Substitutions in a minibinder against dTDP-4-dehydrorhamnose 3,5-epimerase

The target is a bacterial dTDP-4-dehydrorhamnose 3,5-epimerase.

Target sequence: MKYTETPIEGAVIIELEKHEDARGFFARGFCKKEFEEHGLEHEIVQCNFSKSVKKGTLRGMHYQSPPHAEVKMVRCLNGAIYDVIVDIRKDSPTYKQWFGVKLTDKDYKMLYIPKGLAHGFQTLEENSVIFYMVTENYNQQSERGVRWNDPAFDIDWPLSVTEISEKDQAFTDYYE

Starting binder sequence: QRFARLRRLPKFSDEELDDLIDNLEDILEIFRNNDGGSSRTIERLEALLERLEDEQARRRAAQ

Folding the sequences together gives this model.
């Protein structure tokens, strides 16, 4: 797989090495050995699917607090999303910065999201599906959020929001 | 406080710089073609793309 550092400290874009023929392609989607060689966490404990019916659906911004902080690895399997991370690690050289990337069912790019980042996305197509892997089990008590439109981060979103949960709209202003 | 600052630009390989430019071009196309793309947001993204392209041109001229 091809590993490209992003402007956010420790966040990595992972691309397929495609082996193509007349039938389509074969590519490795995850490799523990390669992750170890790149210093990436690889102890995957859950994998999840998320389907959003409407174009412009926004989900986020989510993280789990210590001791249940998670690494998240996100790929789009159908449609397309604008995938966004926010650095809320107070000691980070990229603290309070955000980064966005387009993930599609044409490229199968994966965003590797280290612990301590908040994650969200907006769908660019109807019936978009993401598949993501995490290094921590869901823990309700450690669930935290940052609001998608929090002025502390000033995230730019490409669409008007067409669908968003009450929970995701209700996160209070970020407090340092 | 905003879209990621390019302080790490000197650390990126030539290939990583090319990939960041491609990503930013994709982002810019998304914002231009959708209703969330204010003129200010588009201008900010265009300025960022120009800075990356200038650095790419500088590296190619040094080869």
């Amino acid at each position: 797989m091809k590993y490209t550092e992003t402007p956010i400290e420790g966040a990595v874009i992972i691309e397929l090495e495609k082996h193509e023929d007349a039938r389509g392609f074969f590519a490795r989607g995850f490799c523990k050995k390669e992750f170890e060689e790149h210093g990436l966490e690889h102890e995957i404990v859950q994998c999840n699917f998320s389907k959003s019916v409407k174009k412009g659906t926004l989900r986020g911004m989510h993280y789990q607090s210590p001791p249940h902080a998670e690494v998240k690895m996100v790929r789009c399997l159908n449609g397309a999303i604008y995938d966004v991370i926010v650095d809320i690690r107070k000691d980070s050289p990229t603290y309070k910065q955000w980064f966005g990337v387009k993930l599609t069912d044409k490229d199968y790019k994966m965003l590797y999201i280290p612990k301590g980042l908040a994650h969200g996305f907006q769908t660019l197509e109807e019936n978009s599906v993401i598949f993501y892997m995490v290094t921590e089990n869901y823990n309700q008590q450690s669930e935290r959020g940052v609001r998608w439109n929090d002025p502390a981060f000033d995230i730019d979103w490409p669409l008007s929001v067409t669908e968003i949960s009450e929970k995701d709209q209700a996160f209070t202003d970020y407090y340092e | 406080q905003r879209f990621a600052r390019l302080r790490r630009l000197p650390k990126f390989s030539d290939e990583e710089l090319d990939d960041l430019i491609d990503n930013l071009e994709d982002i810019l196309e998304i914002f231009r073609n959708n209703d969330g793309g204010s003129s200010r947001t588009i201008e900010r993204l265009e300025a960022l793309l120009e800075r990356l392209e200038d650095e790419q041109a500088r590296r190619r001229a040094a080869q």

All structures and binding effects described here are computed predictions and should not be taken as laboratory results.

Mutant 1. The substitution p.Ala4Met, in the binder's N-terminal loop, gives a poorer predicted binder than the starting design. Ala4 rests against target Pro7 and Ile8 while its backbone hydrogen-bonds to that of target Trp98. Methionine keeps Pro7 and reaches Phe99, but loses Ile8 and the backbone bond, suggesting that a longer side chain pushes the loop out of place. Ala4 stays.

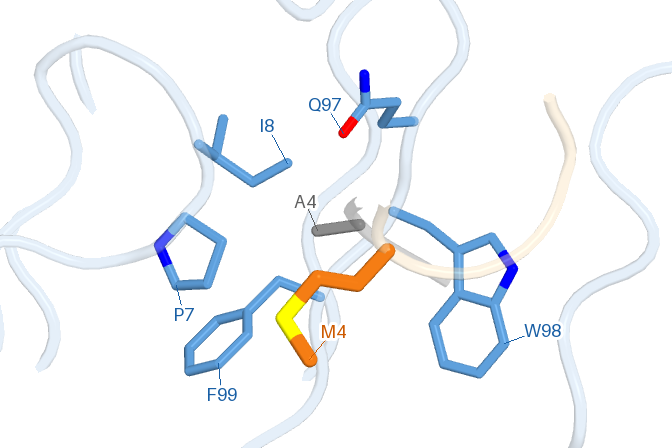
The p.Ala4Met site with target Pro7, Ile8, Trp98 and Phe99, showing the old side chain in gray, the new one in orange and target residues in blue. Throughout, dashed lines are the polar contacts of just the one model drawn; a bond that most other predictions lack is treated as absent in the text.

Mutant 2. With p.Phe12Tyr, in the loop before helix 1, the modelled interaction gets stronger. Phenylalanine lies against target Glu5 and Thr6. Tyrosine gives up Thr6 but stays on Glu5 and hydrogen-bonds to its backbone, a plausible benefit of adding a hydroxyl to the ring. Contacts also shift elsewhere, with binder Asn23 reaching target Ile13 and Lys109. This mutant becomes the working design.

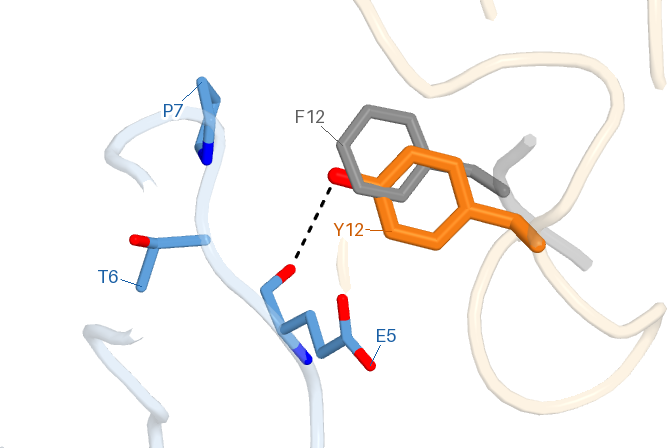
The p.Phe12Tyr substitution beside target Glu5, Thr6 and Pro7.

Mutant 3. The pair p.Ala4Ile/p.Phe31Leu is predicted to be severely damaging. It replaces both the small loop residue beside target Pro7, Ile8 and Phe99 and the helix 1 ring that meets target Tyr82, Asp156, Trp157 and Pro158. The mutant cannot be placed reliably on the target, so there are no new contacts to interpret, and this result cannot divide the blame. Neither substitution is kept.

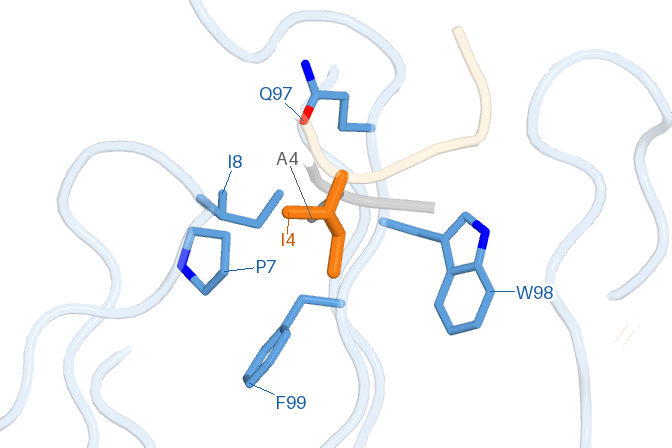
The p.Ala4Ile site with target Pro7, Ile8, Gln97, Trp98 and Phe99.

Mutant 4. Combining p.Arg2Gly/p.Asn23Tyr yields a much better predicted binder. In the N-terminal loop, Arg2 touches target Lys96 and Phe153, placing its positive charge near the lysine's. Glycine removes that repulsion, keeps the backbone bond to Trp98 and adds one to Lys96. On helix 1, Asn23 reaches target Ile13 and Lys109, whereas tyrosine spreads across Thr4, Ile13, Glu15 and Lys109, trading a hydrogen bond with Lys109 for one with Glu15. Either change could help, and both enter the working design.

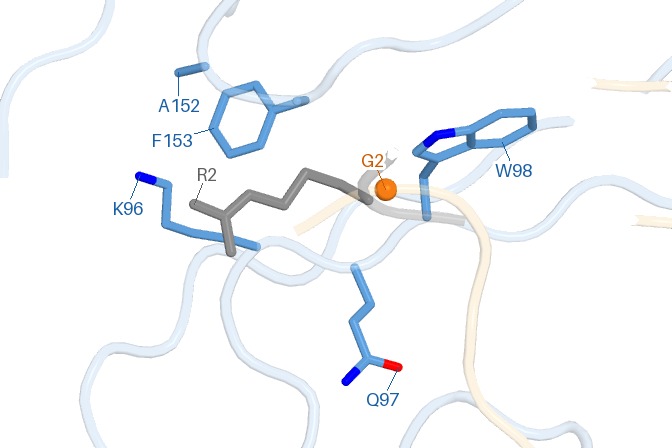
The p.Arg2Gly substitution among target Lys96, Gln97, Trp98, Ala152 and Phe153.

Mutant 5. On helix 1, p.Phe31Tyr is predicted to be tolerated, with no clear gain. The ring still meets target Tyr82, Asp156 and Pro158. It gains hydrogen bonds to Tyr82 and the Asp156 backbone but loses contact with Trp157. The new bonds may only offset that loss and the cost of taking a hydroxyl out of water. The working design retains Phe31.

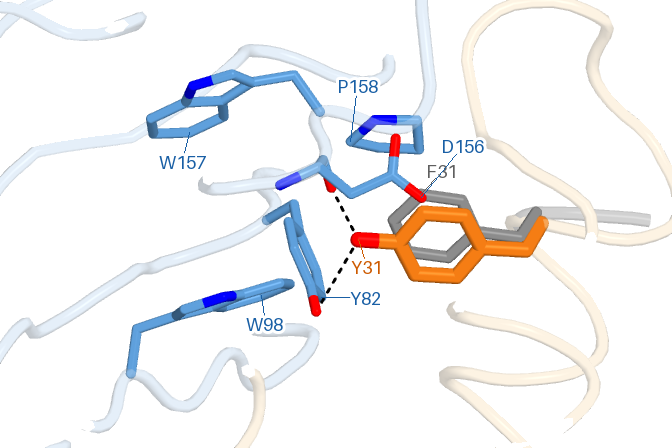
The p.Phe31Tyr substitution near target Tyr82, Asp156, Trp157 and Pro158.

Mutant 6. After p.Tyr12Ala, the modelled interaction gets weaker. Tyrosine both covers target Glu5 and hydrogen-bonds to its backbone, while alanine makes no lasting contact. Nearby, binder Glu16 also loses its hold on target Thr4 and Glu5, so the ring may help position the start of helix 1. Tyr12 remains.

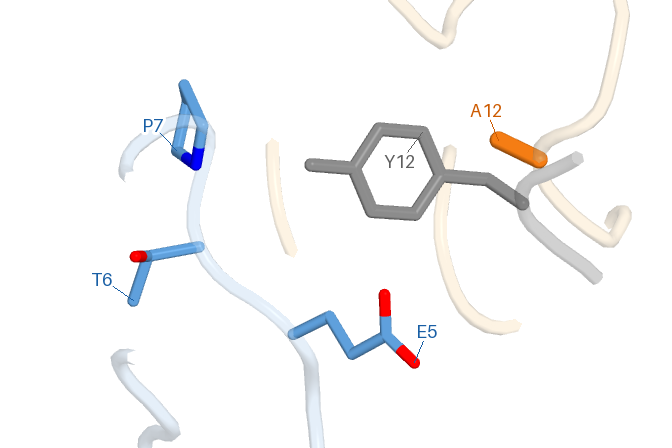
The p.Tyr12Ala site next to target Glu5, Thr6 and Pro7.

Mutant 7. Early in helix 1, p.Glu16Asn is predicted to be advantageous. Like glutamate, asparagine touches target Thr4 and hydrogen-bonds to the Glu5 backbone, but it also nestles against Glu5. A shorter, neutral amide probably suits this acidic neighbor better. The gain comes even though binder Tyr12 loses its hydrogen bond and binder Glu15 loses its salt bridge to target Lys2. Asn16 is carried forward.

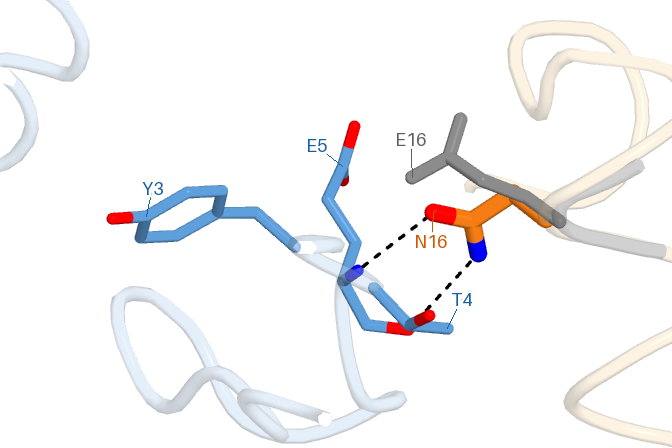
The p.Glu16Asn substitution alongside target Tyr3, Thr4 and Glu5.

Mutant 8. The double mutant p.Tyr12Ser/p.Gly37Ser is a far poorer predicted binder. Ser12 has no steady contact where tyrosine covered target Glu5. In the loop between the helices, Gly37 forms a backbone hydrogen bond with target Trp157, but serine only grazes Pro158, and binder Gly36 loses its own backbone bond to Pro158. That loop may need glycine's flexibility, although the two effects cannot be separated. Both substitutions are dropped.

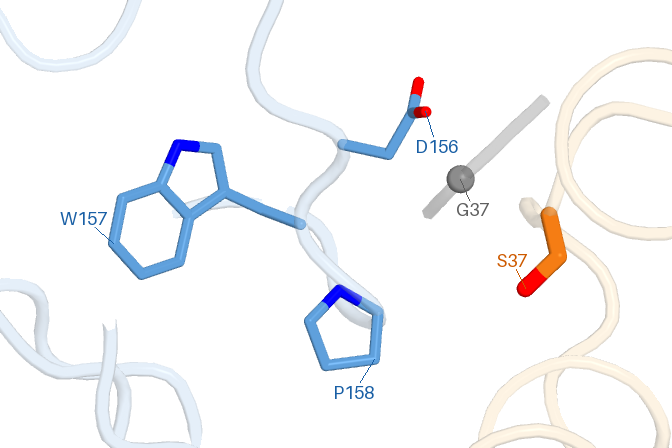
The p.Gly37Ser substitution by target Asp156, Trp157 and Pro158.

Mutant 9. With p.Arg5Lys/p.Asp19Glu, the modelled interaction is essentially unchanged. In the N-terminal loop, lysine reproduces arginine's contact with target Gln97, including a hydrogen bond made through the binder backbone. On helix 1, glutamate keeps the salt bridge to target Lys2 and adds packing against Lys2 and Thr4, but remains near the negative charge of target Glu15. Both swaps preserve charge, which may explain the neutral result. The working design stays as it is.

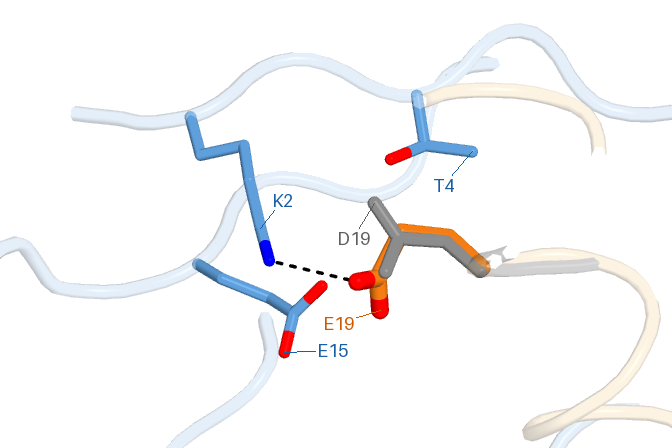
The p.Asp19Glu substitution with target Lys2, Thr4 and Glu15.

Mutant 10. Introducing p.Tyr12Leu makes the modelled interaction much weaker. Leucine fails to hold the contact that tyrosine makes with target Glu5, and a new salt bridge from binder Arg8 to target Glu9 does not make up for it. Hydrophobic bulk appears to be no replacement for a flat ring, although the contacts do not explain why the drop is so large. Tyr12 is retained.

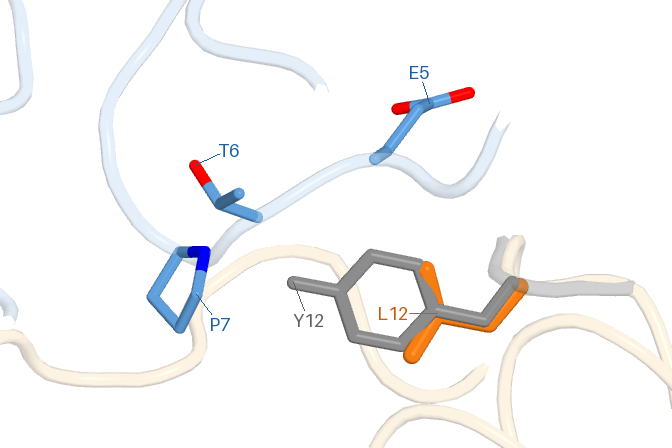
The p.Tyr12Leu site beside target Glu5, Thr6 and Pro7.

Mutant 11. Together, p.Arg8Asn/p.Tyr23Gln are predicted to be damaging. Arg8, in the N-terminal loop, forms a salt bridge with target Glu5, whereas the shorter, neutral asparagine only brushes Glu5 and Glu9. Gln23 contacts target Ile13 and hydrogen-bonds to Lys109, much as the original asparagine did, but gives up tyrosine's reach to Thr4 and Glu15. Either loss could account for the decline, and neither substitution is adopted.

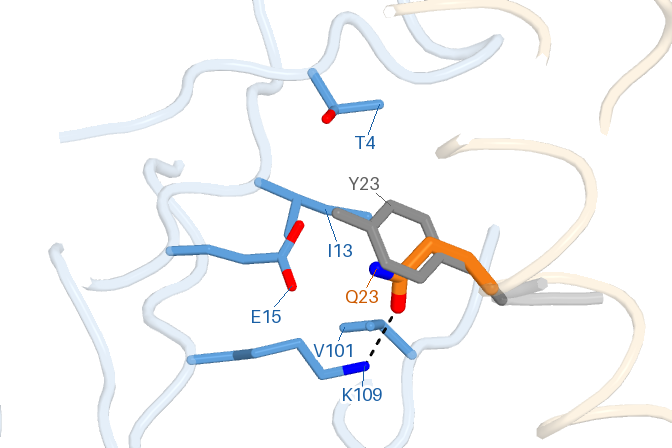
The p.Tyr23Gln substitution facing target Thr4, Ile13, Glu15, Val101 and Lys109.

Mutant 12. Just after helix 1, p.Asn34Glu is predicted to be tolerated, without improvement. Glutamate keeps asparagine's contact with target Leu159, adds Pro158 and forms a salt bridge with Lys55. Surface charges are already well solvated, so pairing them may bring little net benefit. Asn34 stays.

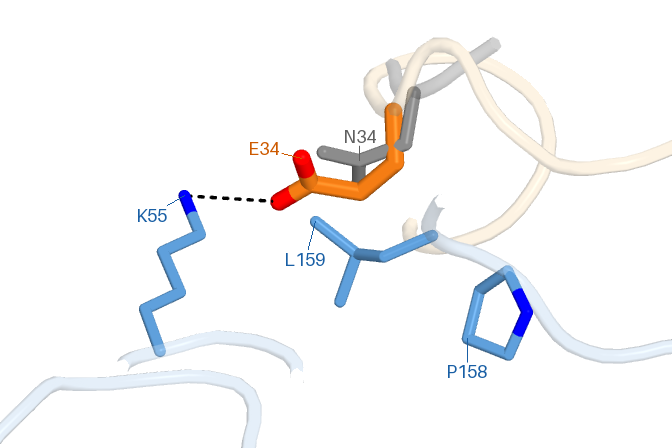
The p.Asn34Glu substitution near target Lys55, Pro158 and Leu159.

Mutant 13. The mutant p.Gly2Thr is a markedly poorer predicted binder. In the working design, Gly2 makes backbone hydrogen bonds with target Trp98 and Phe153. Threonine still bonds to both and also presses against Phe153, but its neighbors lose contacts: binder Gln1 with target Pro151, Phe3 with Phe99, and Ala4 with Ile8. A branched side chain seems to disturb the seating of the whole N-terminal segment. Gly2 is kept.

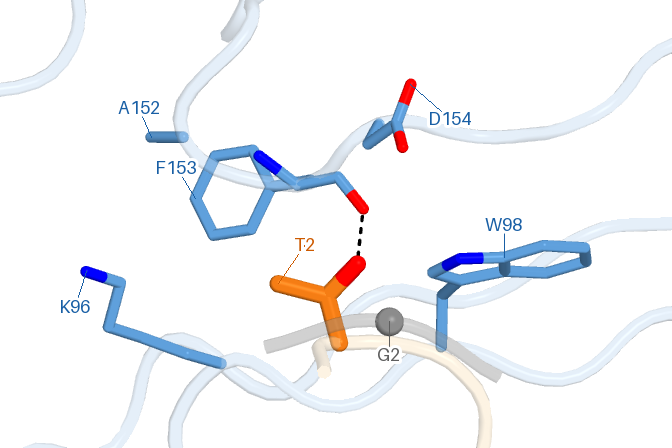
The p.Gly2Thr substitution among target Lys96, Trp98, Ala152, Phe153 and Asp154.

Mutant 14. One residue along, p.Phe3Val leaves the modelled interaction about the same. Phenylalanine lies against target Trp98 and Phe99, while valine touches only Trp98. A smaller hydrophobic group seems sufficient here, though small gains elsewhere, such as hydrogen bonds from binder Asp35 to target Ser160, may compensate. The working design keeps Phe3.

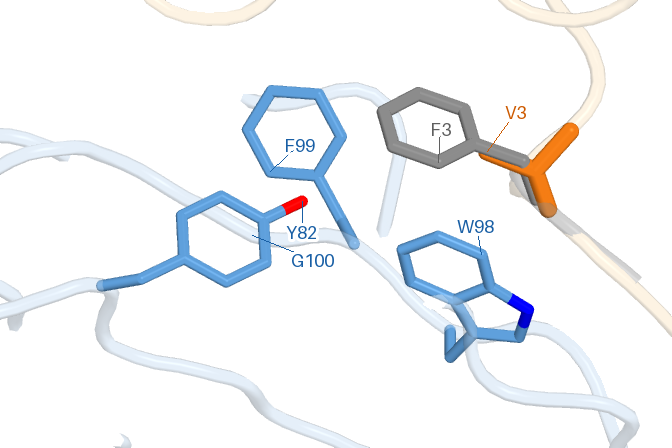
The p.Phe3Val substitution with target Tyr82, Trp98, Phe99 and Gly100.

Mutant 15. The reversion p.Tyr12Phe is predicted to be damaging. Both rings rest on target Glu5, and tyrosine's earlier hydrogen bond is already absent from the working design, so the contacts do not explain the difference. The result does agree with mutant 2 in favoring tyrosine, which remains.

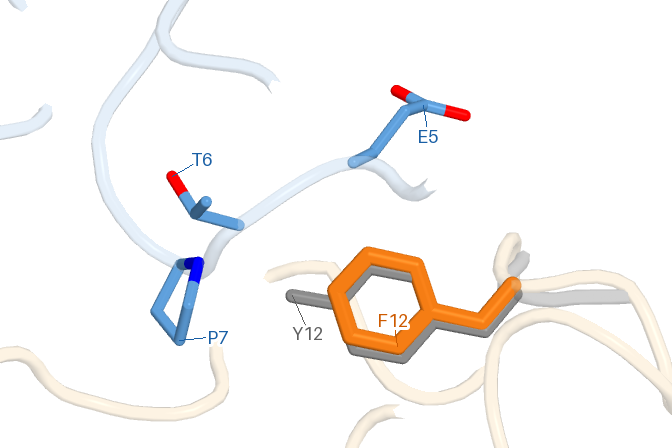
The p.Tyr12Phe site next to target Glu5, Thr6 and Pro7.

Mutant 16. When p.Phe31Leu is made alone, the modelled interaction gets far weaker. Phenylalanine spans target Tyr82, Asp156, Trp157 and Pro158, but leucine reaches only Pro158. Binder Ile30 also loses target Leu124, and Gly37 loses its backbone bond to Trp157, suggesting that the ring anchors this whole region. This substitution could by itself explain much of the decline in mutant 3, leaving the effect of Ile4 unknown. Phe31 stays.

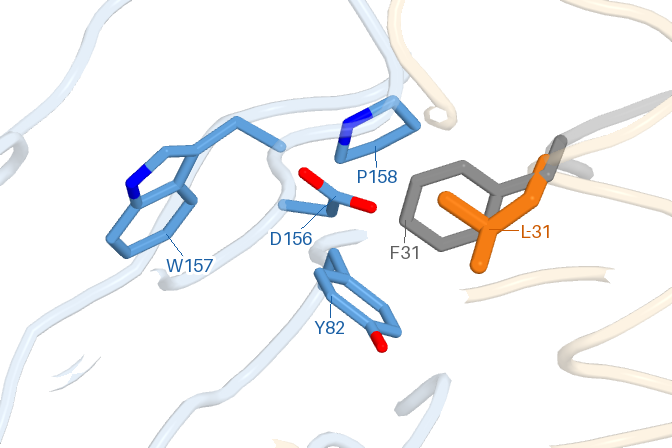
The p.Phe31Leu substitution by target Tyr82, Asp156, Trp157 and Pro158.

Mutant 17. The substitution p.Phe31Ile gives a much poorer predicted binder. No dependable bound arrangement emerges, so its contacts cannot be compared with those of phenylalanine. Since tyrosine is tolerated here and both leucine and isoleucine are costly, the site between target Tyr82 and Pro158 probably needs an aromatic ring. Phe31 is retained.

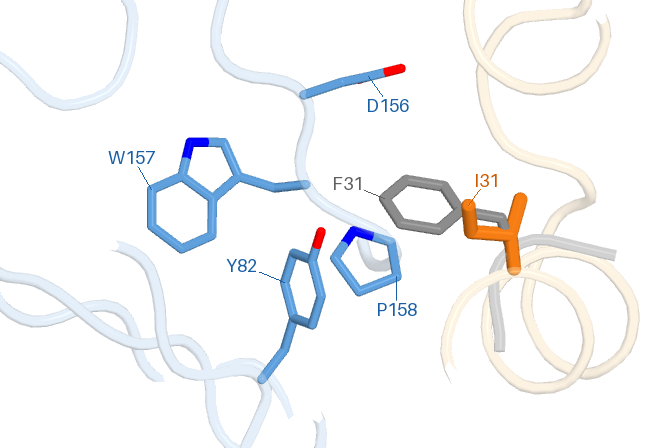
The p.Phe31Ile variant laid onto the earlier design's pose, with target Tyr82, Asp156, Trp157 and Pro158.

The best design overall is mutant 7, which carries p.Arg2Gly/p.Phe12Tyr/p.Glu16Asn/p.Asn23Tyr. It is a far better predicted binder than the starting design, and its interface is modelled with confidence.

Final binder sequence: QGFARLRRLPKYSDENLDDLIDYLEDILEIFRNNDGGSSRTIERLEALLERLEDEQARRRAAQ

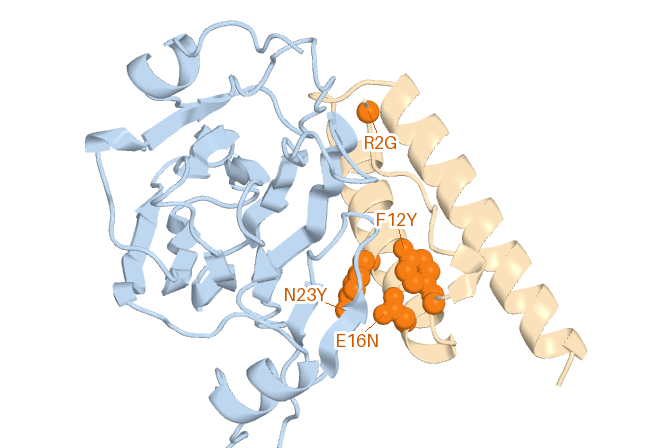
The whole final complex, with the target in pale blue, the binder in pale orange and the side chains that differ from the start as orange spheres.

Against this target, the predictions favor an N-terminal loop that lies close enough to pair its backbone with target Trp98 and Phe153. That means small residues at binder positions 2 and 4: glycine rather than threonine at 2, and alanine rather than methionine at 4. Position 3 accepts valine as well as phenylalanine.

Around target Thr4 and Glu5, the models prefer tyrosine at binder position 12, over phenylalanine, alanine or leucine, and neutral asparagine over glutamate at 16. Further along helix 1, position 31 needs an aromatic ring against target Tyr82 and Pro158, and leucine and isoleucine should be avoided there.

The predictions also support Tyr23 across target Ile13 and Glu15, Arg8 paired with target Glu5, and Gly37 beside target Trp157, though these were only changed alongside other residues. Extra hydrogen bonds at position 31 and an extra salt bridge at 34 bring no clear predicted gain, so well-fitted rings and a closely seated backbone appear to matter more than additional polar contacts.